# Editing a minibinder against a YbjN domain-containing protein

The target is a YbjN domain-containing protein from Intestinibaculum porci.

Target sequence: MTIYDKLCDYLTKEQIHYKQLTDDTLCFDFTIEGKFTHLTSFLFINEDSYMVQTSLPMPLKEAGFPMVIDFFTRLNVTMEYGYFSLNKSNGLMSHIIKVDCADSFPSDAVINESIMTGIRLFGAYGVASALYYLLSGILTPAQAMDFVAR

Starting binder sequence: NFELENLLPFLRDMLKKFMKYLKRKLKKIKKEGGKEKKKDKKKELKKIKKRLKNFLEVIANPIKIFLEFL

Predicted structure:
Amino acid sequence: MTIYDKLCDYLTKEQIHYKQLTDDTLCFDFTIEGKFTHLTSFLFINEDSYMVQTSLPMPLKEAGFPMVIDFFTRLNVTMEYGYFSLNKSNGLMSHIIKVDCADSFPSDAVINESIMTGIRLFGAYGVASALYYLLSGILTPAQAMDFVAR
Amino acid sequence: NFELENLLPFLRDMLKKFMKYLKRKLKKIKKEGGKEKKKDKKKELKKIKKRLKNFLEVIANPIKIFLEFL
């Protein structure tokens, strides 16, 4: 059994409707509340590790990059698991977790936490809403941090 | 804040990854010959068709979401 097979089995058991893009890439979507209501998650899978990328599927204009970089820099100081990333080549705003599986196969608890952390941060913890207000000019990066810290 | 034009680099990157995958799989299928391998080739081609369908759906989704956001 491979890491790929284990992840597929987990997603099926949890009734998450995913797509197999290649032999090493899985994709699925989530709905969250707020102005940004959609997240797309990618699992990029290797022999002894995998990476979870949870993205807002709307590419940011370059004009927004400085404010989002400032906000993510502040936010990442507080992160216990994974980090927020802006990909400047395509404007995608993401949360990224890499899981090392070289010593042991990932448990369901590890898989759940790796998949769900970014979704919870964007959704329930308010990061997607903070990004909306930041990009709308309502909040500064410092104010967006205060919004999330509540 | 968001611009449809910025989808092009994202779609190009995804297309590059998918094309690399497709090339690898078609090269493997060409190397395998003989009568006993015909059933395996058909199964592999069916899997590639499914992956292509999935890829096209994933590409279409950001465009749809962007249009709904407007």
């Amino acid at each position: 059994m491979t890491i790929y097979d284990k992840l597929c089995d987990y997603l099926t058991k949890e009734q998450i409707h995913y797509k197999q893009l290649t032999d090493d890439t899985l994709c699925f979507d989530f709905t969250i509340e707020g102005k940004f209501t959609h997240l797309t998650s990618f699992l990029f899978i290797n022999e002894d590790s995998y990476m979870v990328q949870t993205s807002l599927p709307m590419p940011l204009k370059e004009a927004g990059f400085p404010m989002v970089i400032d906000f993510f820099t502040r936010l990442n100081v507080t992160m216990e698991y994974g980090y927020f990333s802006l990909n400047k080549s395509n404007g995608l705003m993401s949360h990224i977790i890499k899981v090392d599986c070289a010593d042991s196969f990932p448990s369901d608890a590890v898989i759940n936490e790796s998949i769900m952390t970014g979704i919870r941060l964007f959704g329930a913890y308010g990061v997607a809403s903070a990004l909306y207000y930041l990009l709308s000019g309502i909040l500064t990066p410092a104010q967006a941090m205060d919004f999330v810290a509540r | 804040n968001f611009e449809l034009e910025n989808l092009l680099p994202f779609l190009r990157d995804m297309l590059k990854k998918f094309m690399k995958y497709l090339k690898r799989k078609l090269k493997k299928i060409k190397k395998e010959g003989g009568k006993e391998k015909k059933k395996d080739k058909k199964k592999e081609l069916k899997k590639i068709k499914k992956r292509l369908k999935n890829f096209l759906e994933v590409i279409a989704n950001p465009i749809k979401i962007f249009l709904e956001f407007l």

All structures and binding effects here are computed predictions, and none has been tested by experiment.

## E57I

Problem: The starting binder, our first parent, has no reliably modeled position on the target, so its residues have no assignable contacts. What happens when E57 in its second helix becomes a branched, hydrophobic isoleucine?

Solution: Predicted affinity decreases. The mutant's placement is also uncertain, so contacts cannot explain the loss.

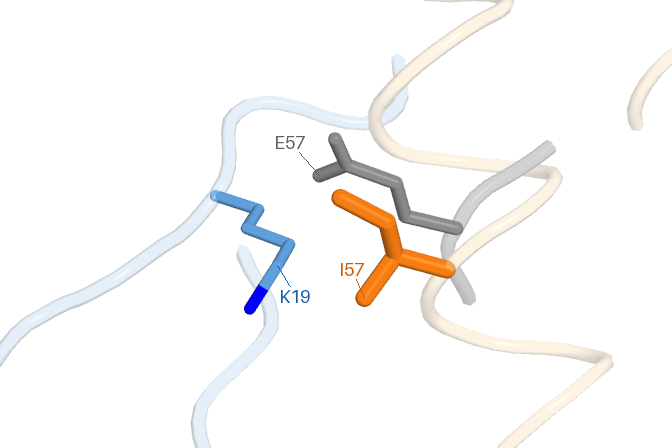
E57I near the target's K19, with the old side chain in gray, the new one in orange and target residues in blue. The close-ups each come from a single predicted structure, whose polar contacts are dashed; the text counts only contacts that most of the models share.

## R51L

Problem: Does it help to trade the positive charge of R51, in the binder's second helix, for leucine?

Solution: Computed binding stays about the same. The binder still has no settled position, and the edit is not kept.

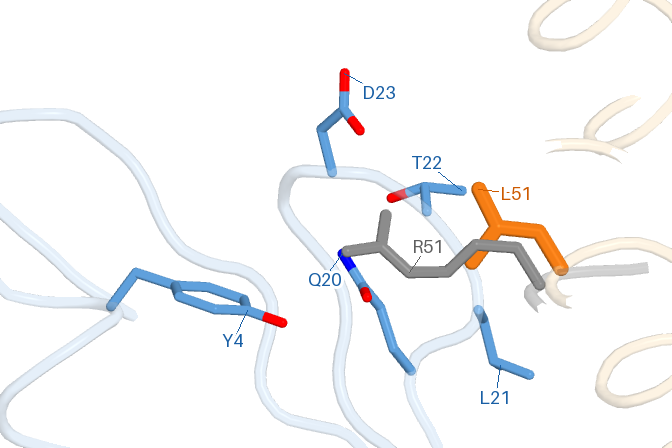
R51L with the target's Y4, Q20, L21, T22 and D23.

## F18I

Problem: F18 is an aromatic residue in the binder's first helix. How does the smaller isoleucine compare?

Solution: Predicted affinity is essentially unchanged. With neither version docked convincingly, this says little about the ring's role.

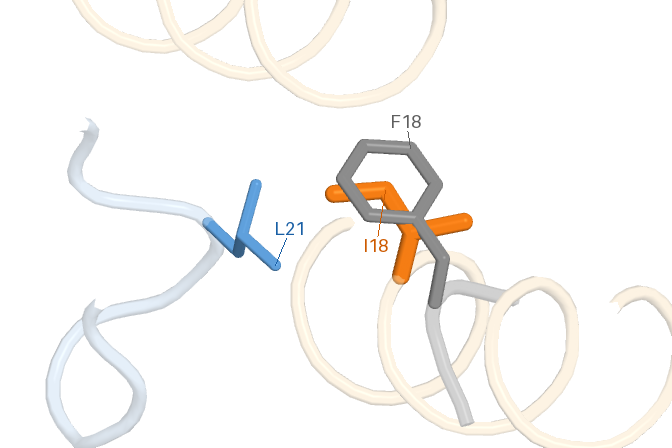
F18I beside the target's L21.

## N1P+F18K

Problem: What about proline at the binder's N-terminal loop, together with a charged lysine in place of F18?

Solution: The mutant is a poorer predicted binder. Its placement remains unclear, and the effects of the two edits cannot be separated.

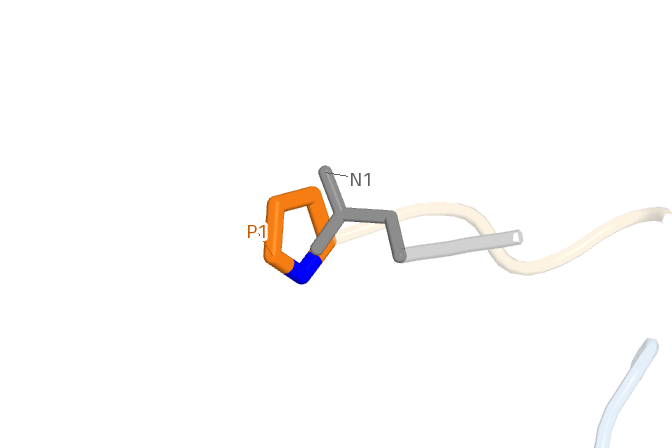
N1P, with the old binder overlaid on the new pose and no target residue close enough to draw.

## R24N+V58Y

Problem: This mutant removes a positive charge from the binder's first helix and puts a large aromatic ring in the second. How does it fare?

Solution: Computed binding goes down. Either edit could be responsible, and there is no dependable interface to inspect.

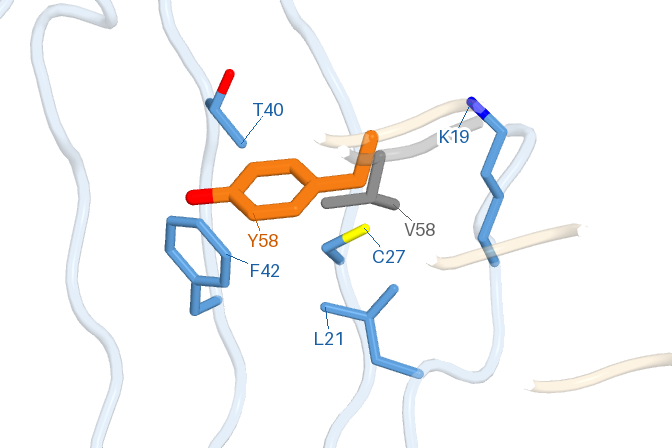
V58Y among the target's K19, L21, C27, T40 and F42.

## M14F

Problem: Does a rigid phenylalanine serve differently from the flexible M14 in the binder's first helix?

Solution: Predicted affinity holds roughly level. The binding arrangement is still unresolved, and the parent stays.

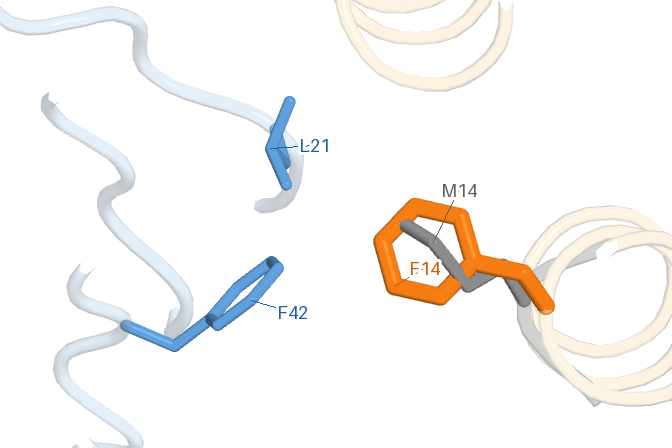
M14F near the target's L21 and F42.

## E57Q

Problem: Glutamine keeps the approximate shape of the binder's E57 without its charge. What does that do?

Solution: Predicted affinity decreases, as with isoleucine. Both edits remove a carboxylate, which may suggest the charge is useful, but no trustworthy pose confirms this.

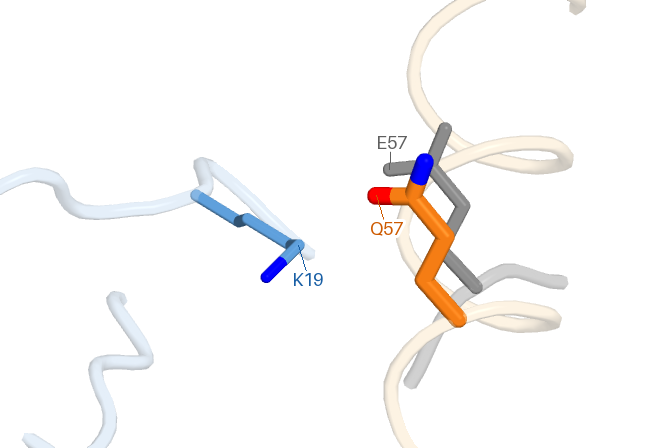
E57Q beside the target's K19.

## E3P

Problem: What follows when E3, in the binder's opening loop, becomes proline?

Solution: Computed binding goes down. Proline removes a charge and restricts the backbone, but without a clear pose neither explanation can be preferred.

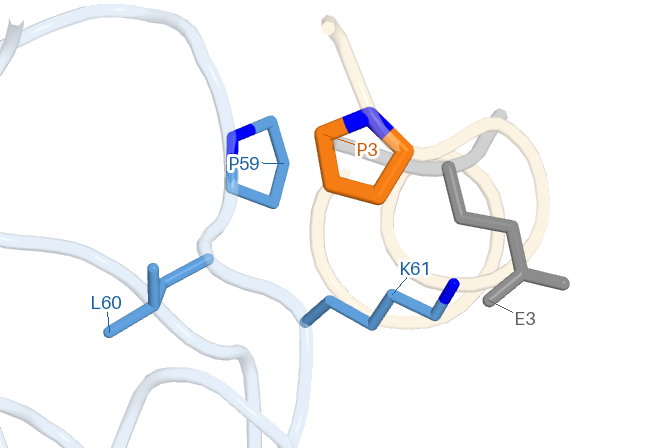
E3P with the target's P59, L60 and K61.

## N54Y

Problem: How does the binder's second helix respond to tyrosine in place of the small, polar N54?

Solution: This is a poorer predicted binder. It finds no definite place on the target, leaving the cause open.

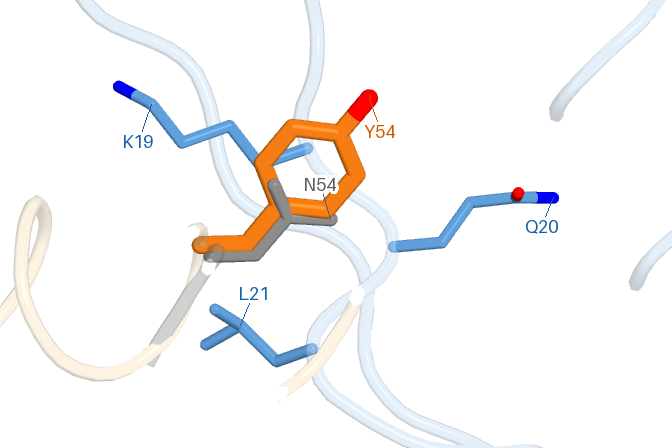
N54Y near the target's K19, Q20 and L21.

## V58Y+F69W

Problem: Both edits enlarge side chains in the binder's second helix. What does the added aromatic bulk do?

Solution: Predicted affinity decreases, again without a reliable pose. Both mutants containing V58Y lose ground, which casts suspicion on it, although it is never tested alone.

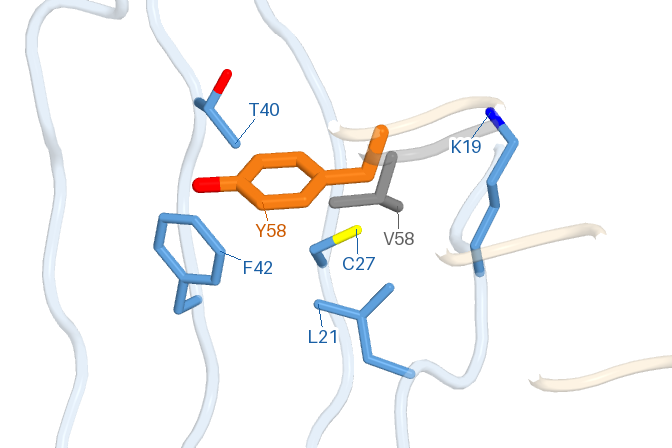
V58Y with the target's K19, L21, C27, T40 and F42.

## E36M

Problem: Does replacing the acidic E36 in the binder's second helix with methionine make a difference?

Solution: Computed binding hardly moves, and the placement stays uncertain. The starting sequence remains the parent.

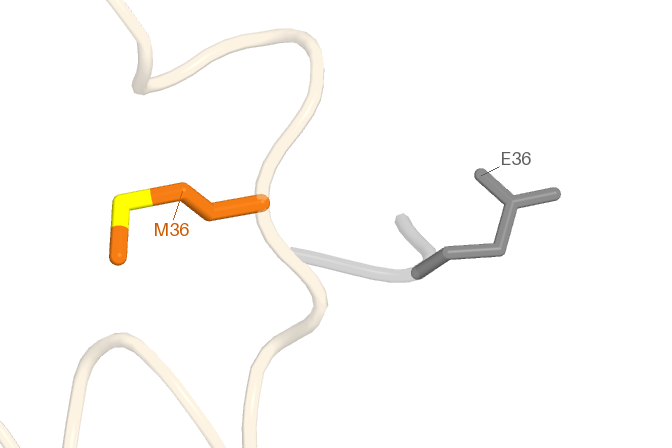
E36M, with the old binder superposed on the new pose and no target residue near enough to show.

## K17M

Problem: K17, in the binder's first helix, has no known partner on the target. What happens when it becomes methionine, similarly long but uncharged?

Solution: Predicted affinity increases sharply, and this mutant becomes the parent. The binder now adopts a defined pose, in which M17 only grazes the target's L21 and F44. A nonpolar side chain plausibly suits these hydrophobic neighbors better than lysine does. Such light contact hardly explains the size of the gain, so removing the charge may matter more than adding the packing.

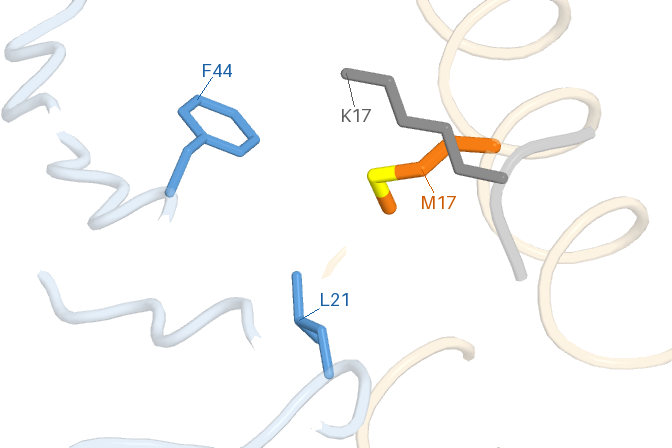
K17M beside the target's L21 and F44.

## Y21R

Problem: In the K17M parent, Y21 of the first helix rests against the target's T22. How does arginine do there?

Solution: Computed binding goes down steeply, and the defined pose disappears. The target's acidic D23 is next to T22, so a positive charge might look attractive. The result suggests instead that tyrosine's flat ring provides support that a flexible, charged chain cannot replace.

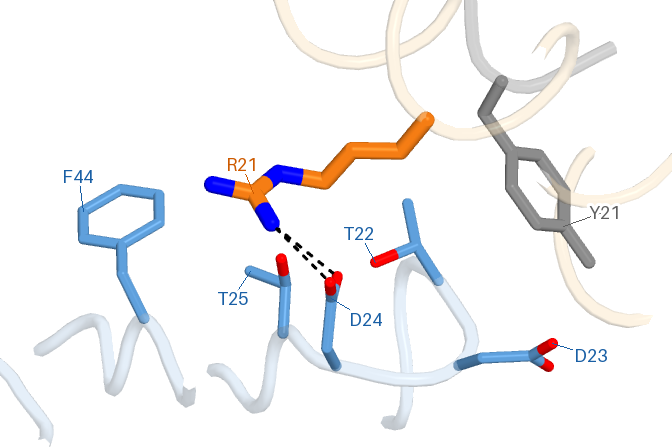
Y21R with the target's T22, D23, D24, T25 and F44.

## P9D+P62V

Problem: The binder's P9, in the first helix, lies against the target's N90, while P62, in the second, just brushes the target's P57. What comes of replacing them with aspartate and valine, respectively?

Solution: The mutant is a much poorer predicted binder and no longer docks convincingly. Prolines can bend helices, so replacing them may alter how the binder presents its surface. Aspartate also brings a charge to a packing contact. Neither edit can be singled out.

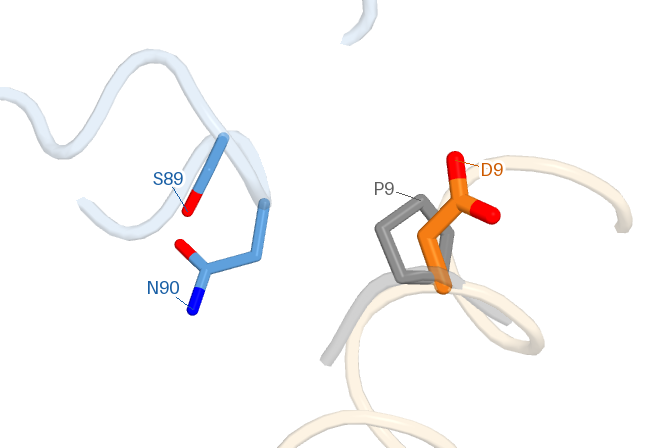
P9D near the target's S89 and N90.

## M14Y

Problem: The parent's M14 now packs against F42 on a target strand. What does tyrosine do in its place?

Solution: Predicted affinity decreases greatly, and the placement becomes uncertain again. A rigid ring with a polar hydroxyl may fit poorly against this hydrophobic surface. Phenylalanine was neutral here earlier, but that parent had no defined pose to lose, so the comparison cannot distinguish the ring's effect from the hydroxyl's.

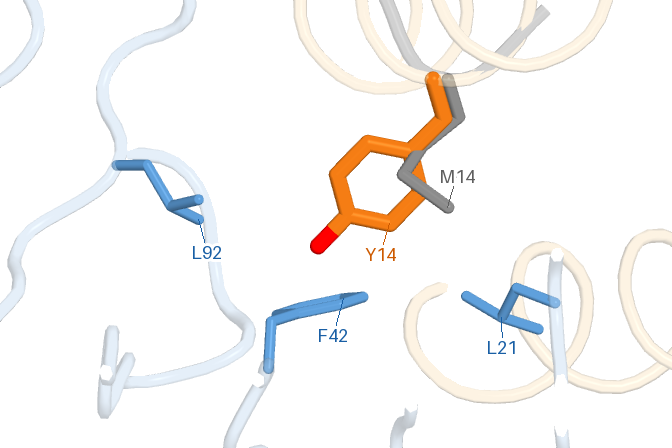
M14Y among the target's L21, F42 and L92.

## P62F

Problem: The binder's P62 makes only glancing contact with the target's P57. What if it alone changes, this time to phenylalanine?

Solution: Computed binding goes up by a large margin, and P62F joins K17M in the parent. F62 packs against the target's P57, P59 and L92. Its ring probably covers a nonpolar patch that proline could scarcely reach, and aromatic rings often stack well on prolines. Removing proline may also regularize the helix, though the earlier pair containing P62V suggests this does not guarantee a gain.

Other contacts shift too. The binder's E3 and V58 now lean on the target's K61 and K19, respectively, and its R12 hydrogen bonds to the target's S89. The binder's L7, R51 and I65 lose their respective contacts with the target's P59, T22 backbone and M58.

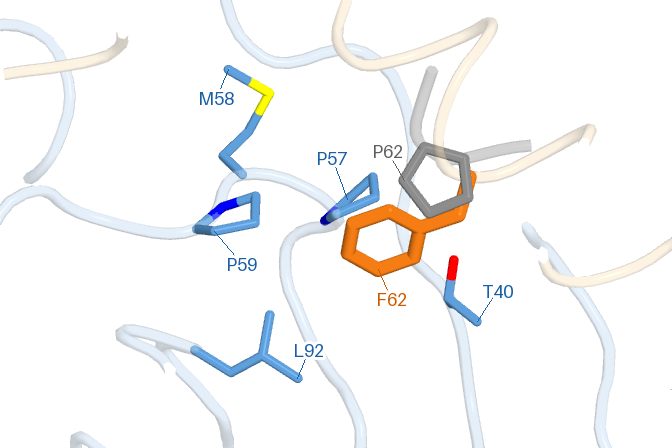
P62F with the target's T40, P57, M58, P59 and L92.

## N1M+R51Q

Problem: The binder's N1 packs against the target's L60 and L135 and hydrogen bonds to the backbone of K61, G64 and L135. Its R51 lies along the target's Q20, L21 and T22, with a hydrogen bond to Q20 and a salt bridge to D23. How do methionine at position 1 and glutamine at 51 compare?

Solution: Predicted affinity increases, and both edits are carried forward. M1 keeps the backbone hydrogen bond to the target's K61 and packs against A63, G64, M67 and L135, a largely nonpolar helical surface that should suit methionine. Q51 gives up the salt bridge but hydrogen bonds to the target's Q20 and D23, still resting on L21 and T22.

The target's D23 also gains a salt bridge from the binder's K47 and a backbone hydrogen bond from Y21, while the binder's F18 settles against the target's T22. The binder's F10, M14 and V58 lose their respective packing with the target's L92, F42 and K19. Either edit, or both, could account for the gain.

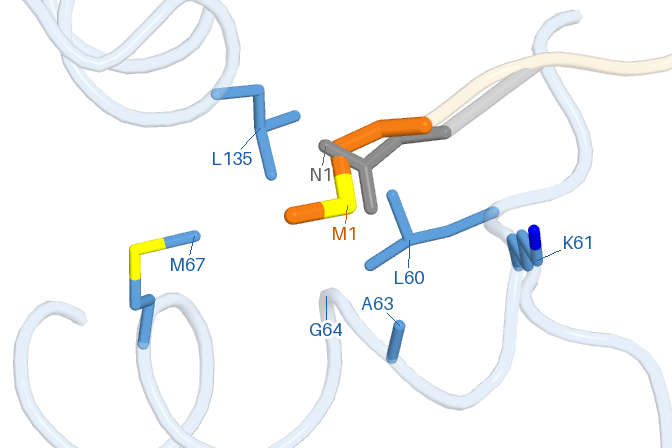
N1M with the target's L60, K61, A63, G64, M67 and L135.

## Q51E+E57P

Problem: The parent's Q51 hydrogen bonds to the target's Q20 and D23, and its E57 lies against the target's K19. What is the effect of an acid at 51 and a proline at 57?

Solution: This is a far poorer predicted binder. E51 still packs on the target's L21 and T22, but hydrogen bonds only to the backbone of D23. P57 makes no lasting target contact. The side chain of the target's D23 also loses its bonds to the binder's Y21 and K47. New interactions elsewhere, including a salt bridge from the binder's R24 to the target's D24, do not compensate.

Glutamate is probably repelled by the target's D23, and proline may distort the second helix. The pair leaves their shares unknown.

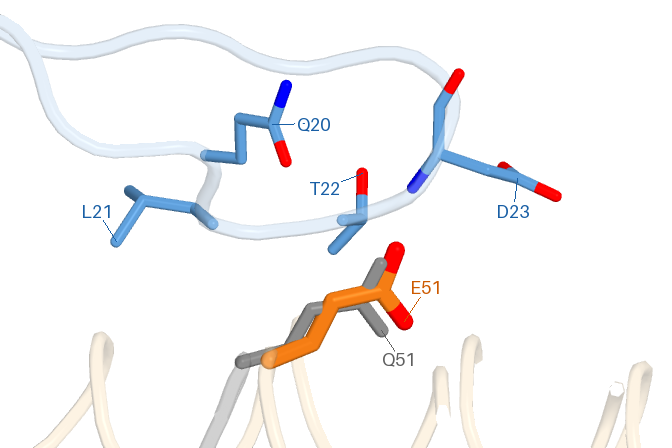
Q51E beside the target's Q20, L21, T22 and D23.

## P9R+K47Y

Problem: The binder's P9 rests on the target's N90, and its K47 forms a salt bridge with the target's D23. What happens with arginine at 9 and tyrosine at 47?

Solution: Computed binding goes down substantially, so the parent stays. R9 retains the contact with the target's N90 and adds a salt bridge to E62. Y47 packs against and hydrogen bonds to the target's Q20, giving up the bridge to D23.

The binder's N-terminus also moves: M1 leaves the target's A63 and G64 for F36 and Y132, and F2 loses the target's M93. That shift or the lost bridge may outweigh the new contacts. Both mutants replacing P9 fare badly, but each carries a second edit.

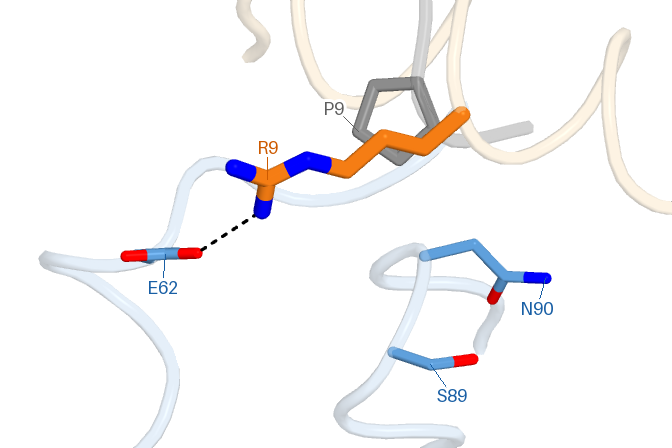
P9R near the target's E62, S89 and N90.

## The resulting design

The best design carries N1M+K17M+R51Q+P62F. It is a far better predicted binder than the starting sequence, with a confidently modeled interface.

Final binder sequence: MFELENLLPFLRDMLKMFMKYLKRKLKKIKKEGGKEKKKDKKKELKKIKKQLKNFLEVIANFIKIFLEFL

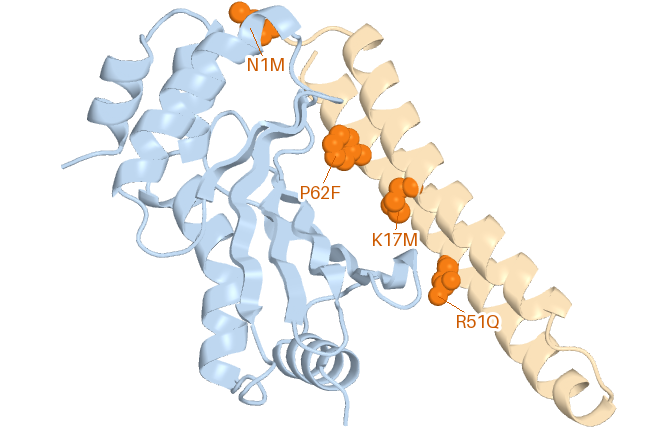
The final complex, with the target in pale blue, the binder in pale orange and side chains that differ from the start as orange spheres.

## What this target wants from a binder

The predictions favor hydrophobic side chains around the target's P57–P59 loop. The binder's F62 has the most direct support, with F2, F10, I65, F66 and F69 packing on the same loop. Nearby, M1 covers the nonpolar surface at the target's M67 and L135. Methionine is also favored over lysine at binder position 17, although it makes no notable contact in the final model.

Around the target's Q20–D23, the models favor hydrogen bonding and complementary charge: Q51, the aromatic Y21, and K25 and K47 paired with the target's D23. Elsewhere, the binder's R12 and D13 hydrogen bond to the target's S89–N90 loop, and its E3 pairs with the target's K61.

The predictions argue against arginine at binder position 21, tyrosine at 14 and, on weaker evidence from before a pose emerged, proline at 3, tyrosine at 54 or loss of the acid at 57. Paired edits also suggest caution with an acid at 51, tyrosine at 47 or 58, and replacing P9.